Engineer: A lone tryptophan marks the binding site on our target, the NIF system FeS cluster assembly NifU N-terminal domain-containing protein.

The target sequence is: MTGYEEVILDHWRHPRNKGRLPSPDASAVEANPLCGDVVRIELAIHDGRVHDVRFEGEGCAISLAAASLLTELVQGKSVAEAAAVTDEALLSALGGVVRTRLSCALLPLRALRKALGATPHPRQ

The starting minibinder, 68 residues long, is: NNMTPAELDREFERLFRELERKIDRYLANGRTDADFEAIMDLEGEIFRMATKKHRDRMWDYIFRRLMN

Analyst: Every structure and binding outcome here is computed rather than measured. The starting design has no reliable predicted position on the target. It is our first baseline, meaning the best design so far, against which each step is compared.

Engineer: The first step changes the binder's aspartate 33 to arginine and arginine 48 to alanine. Describe the consequence or two.

Analyst: Predicted improvement. The binder now settles into a definite position. On its second helix, Arg33 rests against target Tyr4 and hydrogen-bonds to the backbone of target Gly95 and Gly96, while Ala48 meets target Cys35. Long reach may suit one spot and a small side chain the other, but the credit cannot be divided. Both changes enter the baseline.

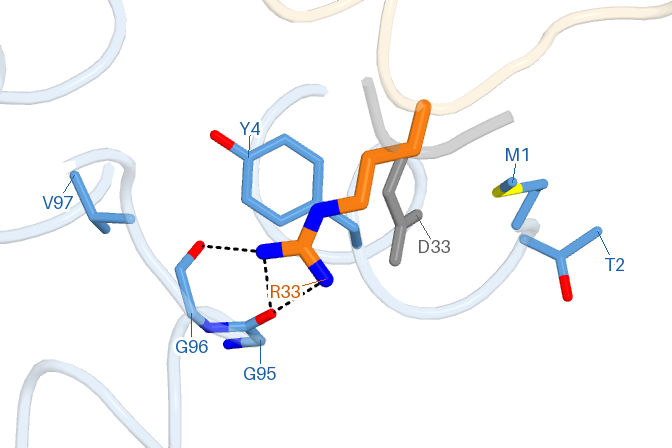
Aspartate 33 to arginine near target Tyr4, Gly95 and Gly96, with the old side chain gray, the new one orange and target residues blue. These views use one predicted model apiece and draw its polar contacts as dashes; the description keeps to bonds found in a majority of the models.

Engineer: Is changing the binder's phenylalanine 47 to leucine bad news for binding?

Analyst: Yes, it is predicted to be. Phe47, on the second helix, lies against Gly59 and Cys60 in a target loop. With leucine the binder has no dependable placement. Glycine leaves the backbone exposed, and a flat ring probably covers it better than a branched side chain does.

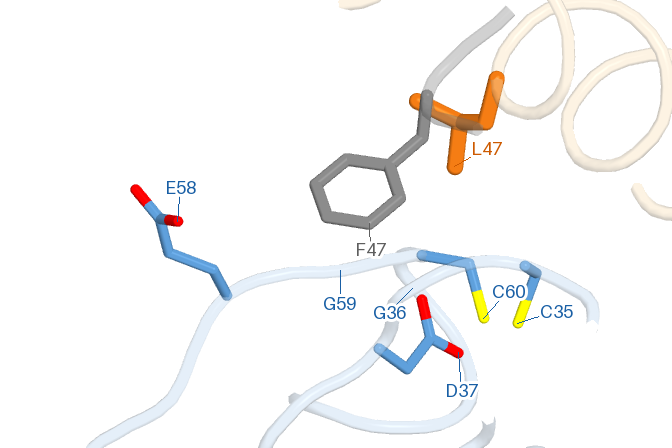
Phenylalanine 47 to leucine, beside target Gly59 and Cys60.

Engineer: Say what glutamate 37 to arginine, on the same helix, does to the interaction.

Analyst: It greatly loosens the modelled interaction. Binder Glu37 touches target Val98, and the variant cannot be placed with confidence. That contact alone hardly explains the loss, though a positive charge may be unwelcome near the target loop carrying Arg101.

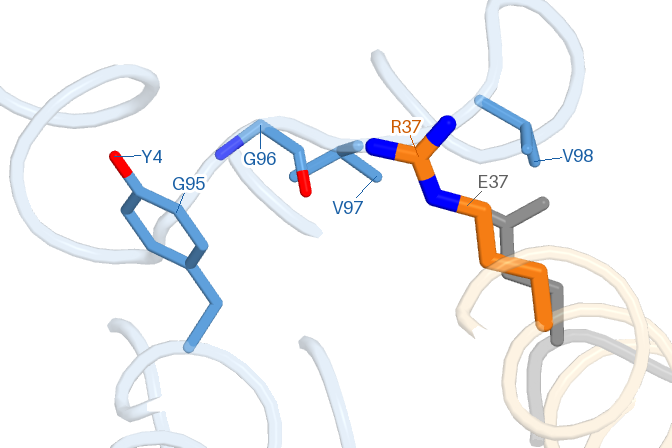
Glutamate 37 to arginine, near target Val97 and Val98.

Engineer: With the binder's glutamate 43 changed to asparagine, is binding stronger or weaker?

Analyst: Neither; it is predicted to be about equal. Glu43, on the second helix, contacts target Trp12, Cys60 and Ala61 and hydrogen-bonds to the Ala61 backbone. The shorter asparagine keeps only that bond. Hydrogen bonds from binder Arg33 to target Gly96 and from the binder's Met40 backbone to target Arg101 also disappear, apparently at little cost. The baseline keeps Glu43.

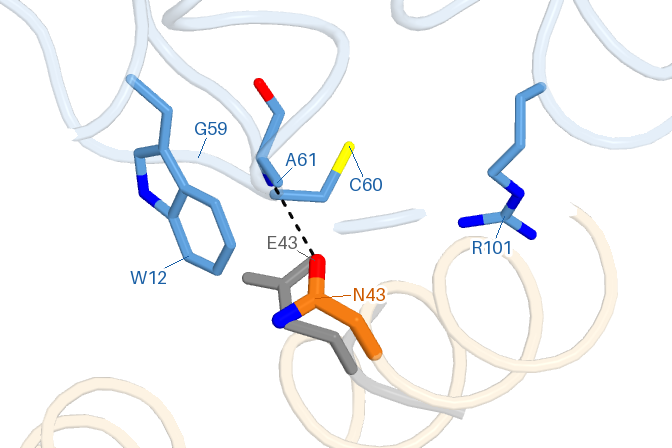
Glutamate 43 to asparagine, with target Trp12, Cys60 and Ala61.

Engineer: Up, down or flat: how does aspartate 41 to phenylalanine in the binder affect binding?

Analyst: Sharply down, by prediction. Asp41, on the second helix, forms a salt bridge with target Arg101. An uncharged ring cannot replace that pairing, which is probably why the variant finds no convincing fit.

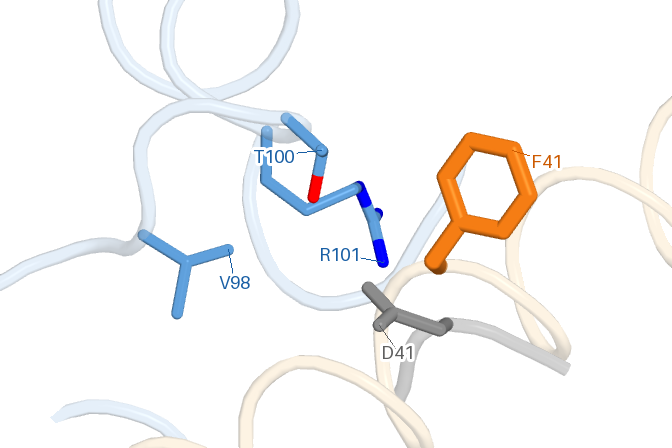
Aspartate 41 to phenylalanine, near target Thr100 and Arg101.

Engineer: Sum up the effect of tryptophan 59 to leucine, on the binder's third helix.

Analyst: A predicted decline. Binder Trp59 sits against target Trp12 and Gly59, and with leucine the arrangement of the complex becomes uncertain. Leucine is still hydrophobic, but it may be too small to reach both the target's helix and its loop.

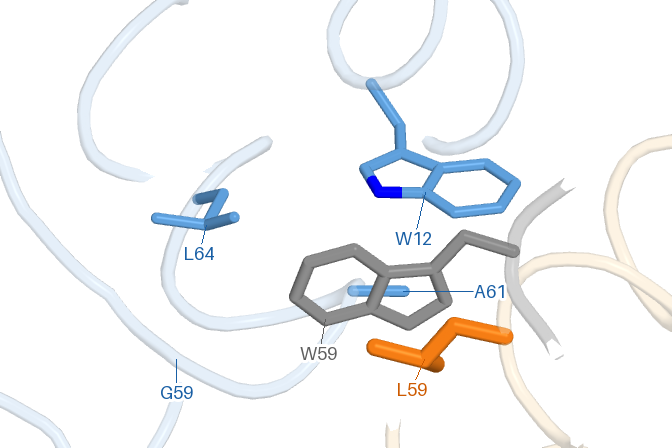
Tryptophan 59 to leucine, with target Trp12, Gly59 and Leu64.

Engineer: Is asparagine 68 to phenylalanine, at the binder's tail, bad news?

Analyst: Yes, expected binding falls. Neither side chain makes lasting contact with the target, but binder Phe36 loses its contact with target Ile8. The effect seems indirect, and the contacts do not show how it arises.

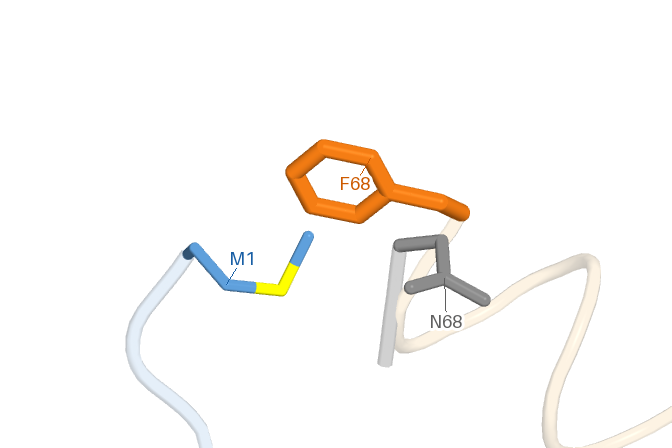
Asparagine 68 to phenylalanine with target Met1, the old binder superimposed on the new pose.

Engineer: What does glutamate 45 to aspartate, on the binder's second helix, do to the interaction?

Analyst: It tightens the predicted interaction considerably. Glu45 has no consistent partner, whereas Asp45 forms a salt bridge with target Arg101. The charge is the same, so the shorter side chain presumably positions it better. Binder Trp59 also gains contact with target Leu64, although binder Arg33 loses its hydrogen bond to target Gly96, and the binder's Met40 backbone loses its bond to Arg101. Asp45 joins the baseline.

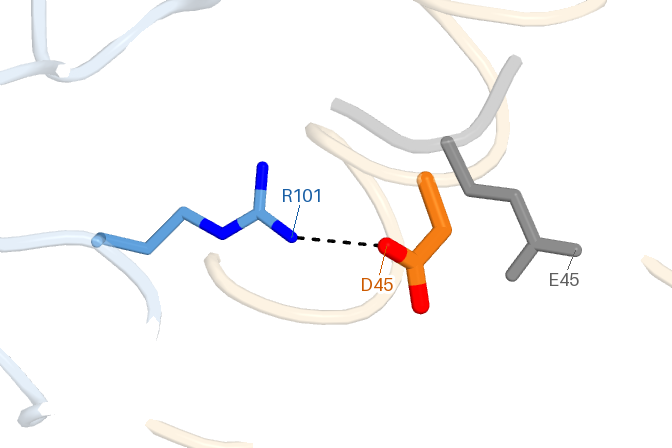
Glutamate 45 to aspartate, beside target Arg101.

Engineer: Pick the word for leucine 66 to serine, on the binder's third helix: stronger or weaker?

Analyst: Much weaker, as computed. Leu66 nestles against target Leu9, and the serine variant has no well-defined binding position. A small polar side chain probably leaves that hydrophobic patch uncovered.

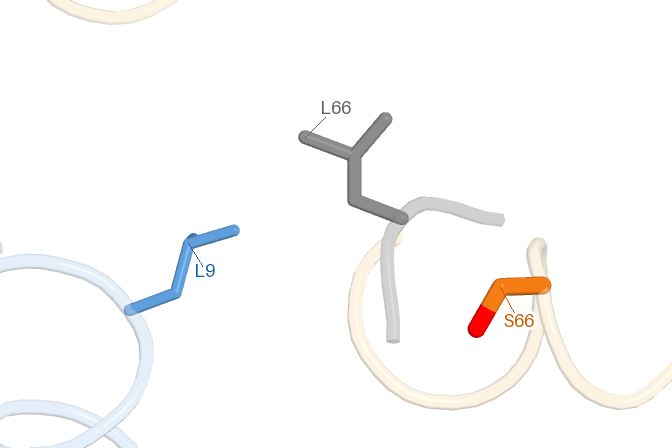
Leucine 66 to serine near target Leu9, the variant superimposed on the earlier design's pose.

Engineer: Take the binder's arginine 33 to lysine together with glutamate 43 to glutamine. Up, down or flat?

Analyst: Predicted binding is far down. Lys33 still touches target Tyr4, but the hydrogen bonds to Tyr4 and target Gly95 are gone. Gln43 keeps its contact and hydrogen bond with target Ala61 while losing Trp12 and Cys60. The earlier tolerance of asparagine at 43 casts suspicion on the lysine, but neither change is tested alone.

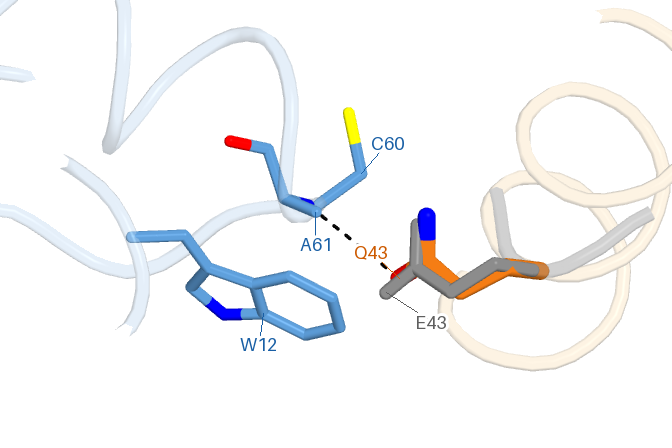
Glutamate 43 to glutamine, with target Trp12, Cys60 and Ala61.

Engineer: Give a brief verdict on the binder's phenylalanine 47 to isoleucine.

Analyst: A steep predicted decline. Without the ring over target Gly59 and Cys60, the binder again lacks a trustworthy placement. Both leucine and isoleucine fall short, which suggests that this loop needs a broad, flat partner and that hydrophobicity is not enough.

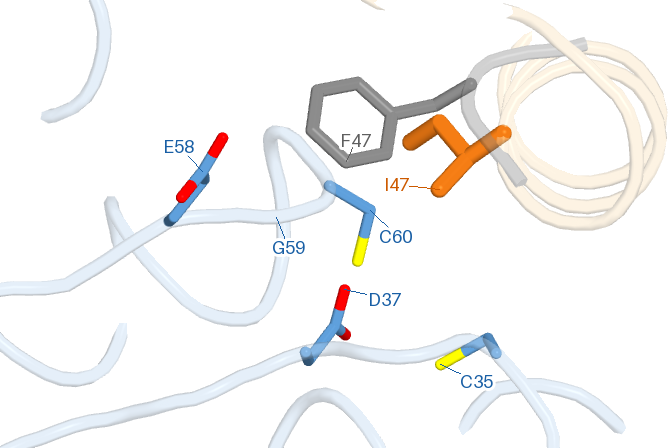
Phenylalanine 47 to isoleucine, near target Glu58, Gly59 and Cys60.

Engineer: Is it bad news to change the binder's tyrosine 26 to arginine and methionine 67 to glutamate?

Analyst: Yes, very bad for modelled binding. Tyr26, on the first helix, hydrogen-bonds to target Glu5, and Met67, in the tail, lies against target Leu9 and Arg13. The variant's position is unresolved. Losing the tyrosine's bond or putting a charge beside Leu9 could each be responsible.

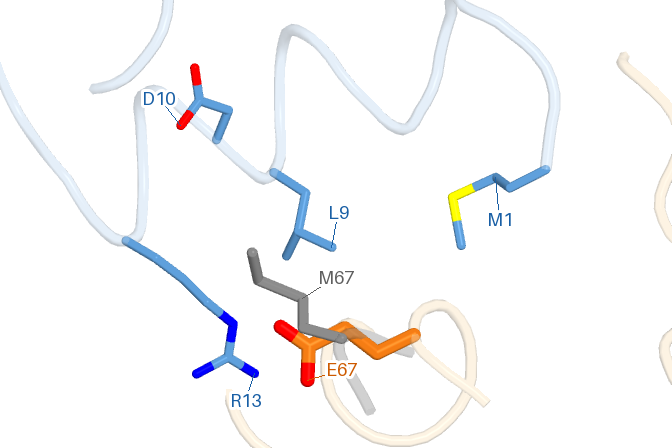
Methionine 67 to glutamate, with target Leu9, Asp10 and Arg13.

Engineer: Say what the binder's aspartate 45 to proline does to the interaction.

Analyst: It is expected to loosen it severely. The side chain that pairs with target Arg101 is gone, and no clear binding arrangement remains. Proline also lacks the backbone hydrogen that a helix relies on, so it may distort the second helix.

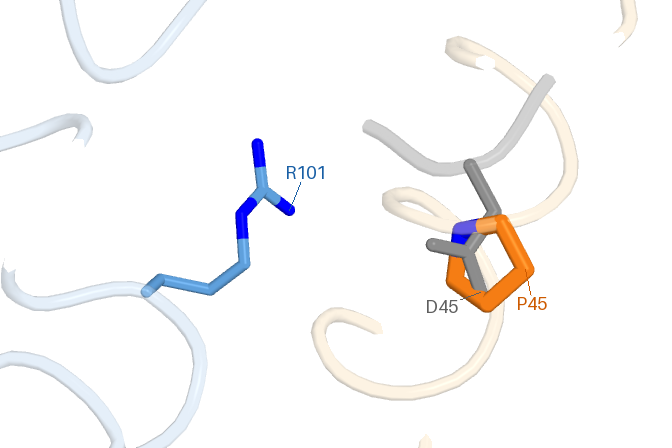
Aspartate 45 to proline, beside target Arg101.

Engineer: Stronger or weaker, with the binder's tyrosine 26 changed to alanine and glutamate 37 to threonine?

Analyst: Far weaker, by prediction. Alanine cannot make the hydrogen bond to target Glu5, and threonine, shorter and less suited to helices than glutamate, may miss target Val98. The variant has no reliable placement, and the two effects cannot be separated.

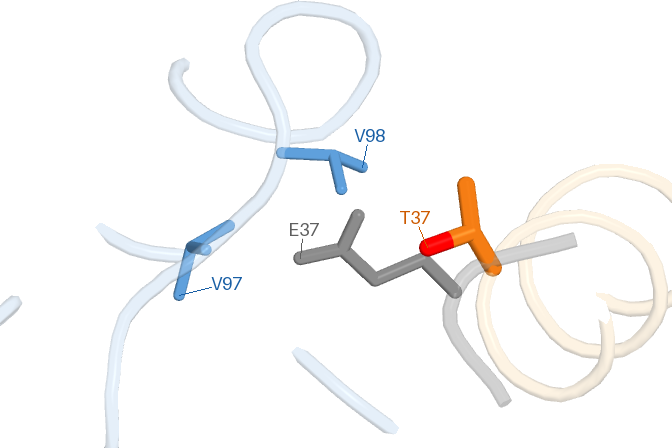
Glutamate 37 to threonine, near target Val97 and Val98.

Engineer: Up, down or flat for phenylalanine 36 to isoleucine, on the binder's second helix?

Analyst: Computed binding goes a long way down. Phe36 fits among target Tyr4, Glu5, Ile8 and Leu9, and with isoleucine the binder's position becomes doubtful. The smaller, branched side chain probably cannot fill the space the ring occupies.

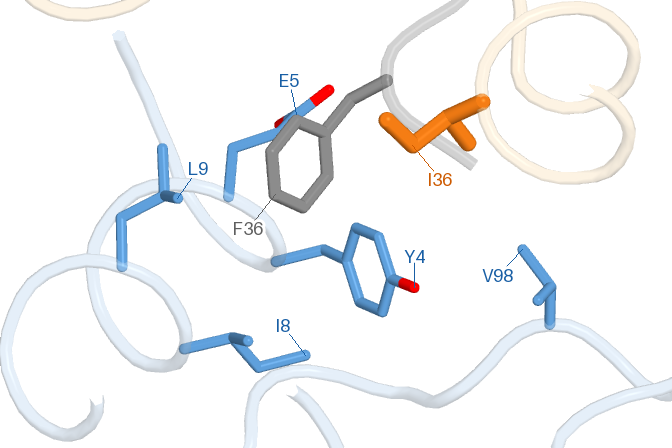
Phenylalanine 36 to isoleucine, among target Tyr4, Glu5, Ile8 and Leu9.

Engineer: Briefly describe the consequence of isoleucine 62 to methionine, on the binder's third helix.

Analyst: A predicted improvement. Both side chains touch target Trp12, so the contacts do not explain the gain. Flexible, unbranched methionine may mould itself better to the ring. The baseline takes Met62.

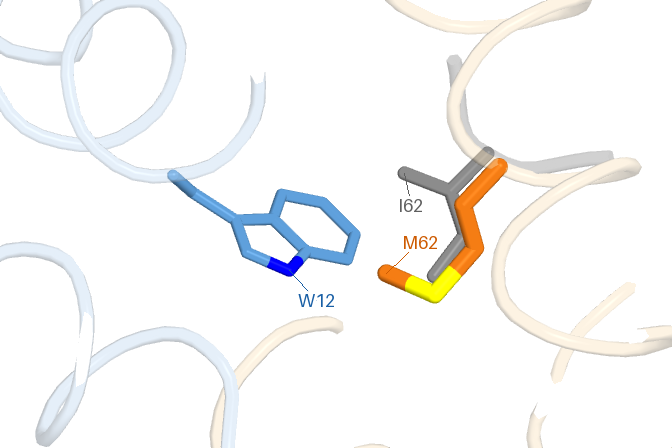
Isoleucine 62 to methionine, beside target Trp12.

Engineer: Is methionine 40 to leucine, on the binder's second helix, bad news?

Analyst: Yes, predicted binding weakens. Met40 touches the target's Trp12 and Ile62. Leucine keeps the latter but trades Trp12 for target Ile8, while binder Tyr26 gains packing against target Glu5. The new contacts apparently do not make up for the tryptophan, and Met40 stays.

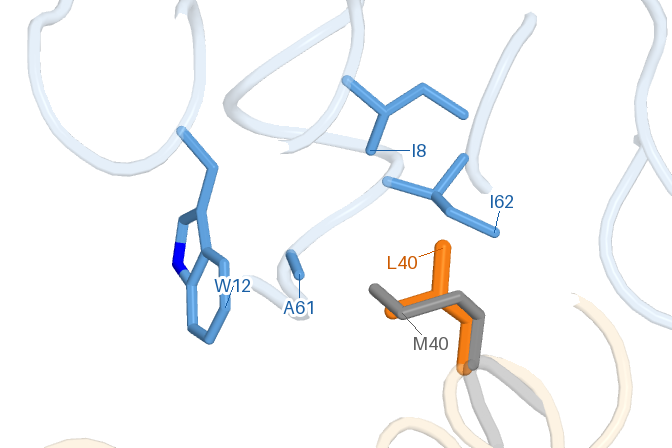
Methionine 40 to leucine, with target Ile8, Trp12 and Ile62.

Engineer: Which design is best overall?

Analyst: The one combining aspartate 33 to arginine, glutamate 45 to aspartate, arginine 48 to alanine and isoleucine 62 to methionine. It is predicted to bind far better than the start, with a confidently modelled interface.

Its sequence is: NNMTPAELDREFERLFRELERKIDRYLANGRTRADFEAIMDLEGDIFAMATKKHRDRMWDYMFRRLMN

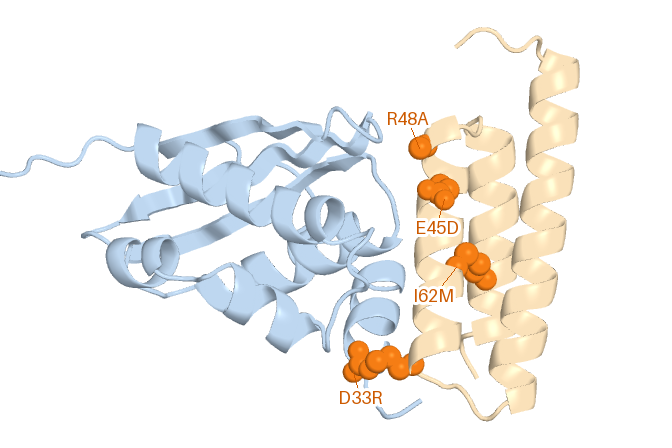
The final complex, with the target pale blue, the binder pale orange and side chains that differ from the start as orange spheres.

Engineer: What does this target want from a binder?

Analyst: The predictions favor large hydrophobic side chains along the target helix bearing Ile8, Leu9 and Trp12. Binder Phe36 and Leu66 cover Leu9, while Met40, Trp59, Met62 and the untested Phe63 gather around Trp12. They also favor the ring of binder Phe47 over target Gly59 and Cys60, and short acidic side chains at binder positions 41 and 45 facing target Arg101.

Binder Arg33, by target Tyr4, and Ala48, by target Cys35, are supported as a pair. Binder Tyr26 and Met67 look worth keeping, though that evidence also comes from paired changes. Position 43 tolerates asparagine, which preserves the hydrogen bond to target Ala61.

The predictions argue against replacing the binder's aromatic residues at 36, 47 and 59 or its Met40 with branched side chains, making 66 small and polar, reversing the charge at 37, removing the acid at 41, or putting proline at 45 or phenylalanine at 68.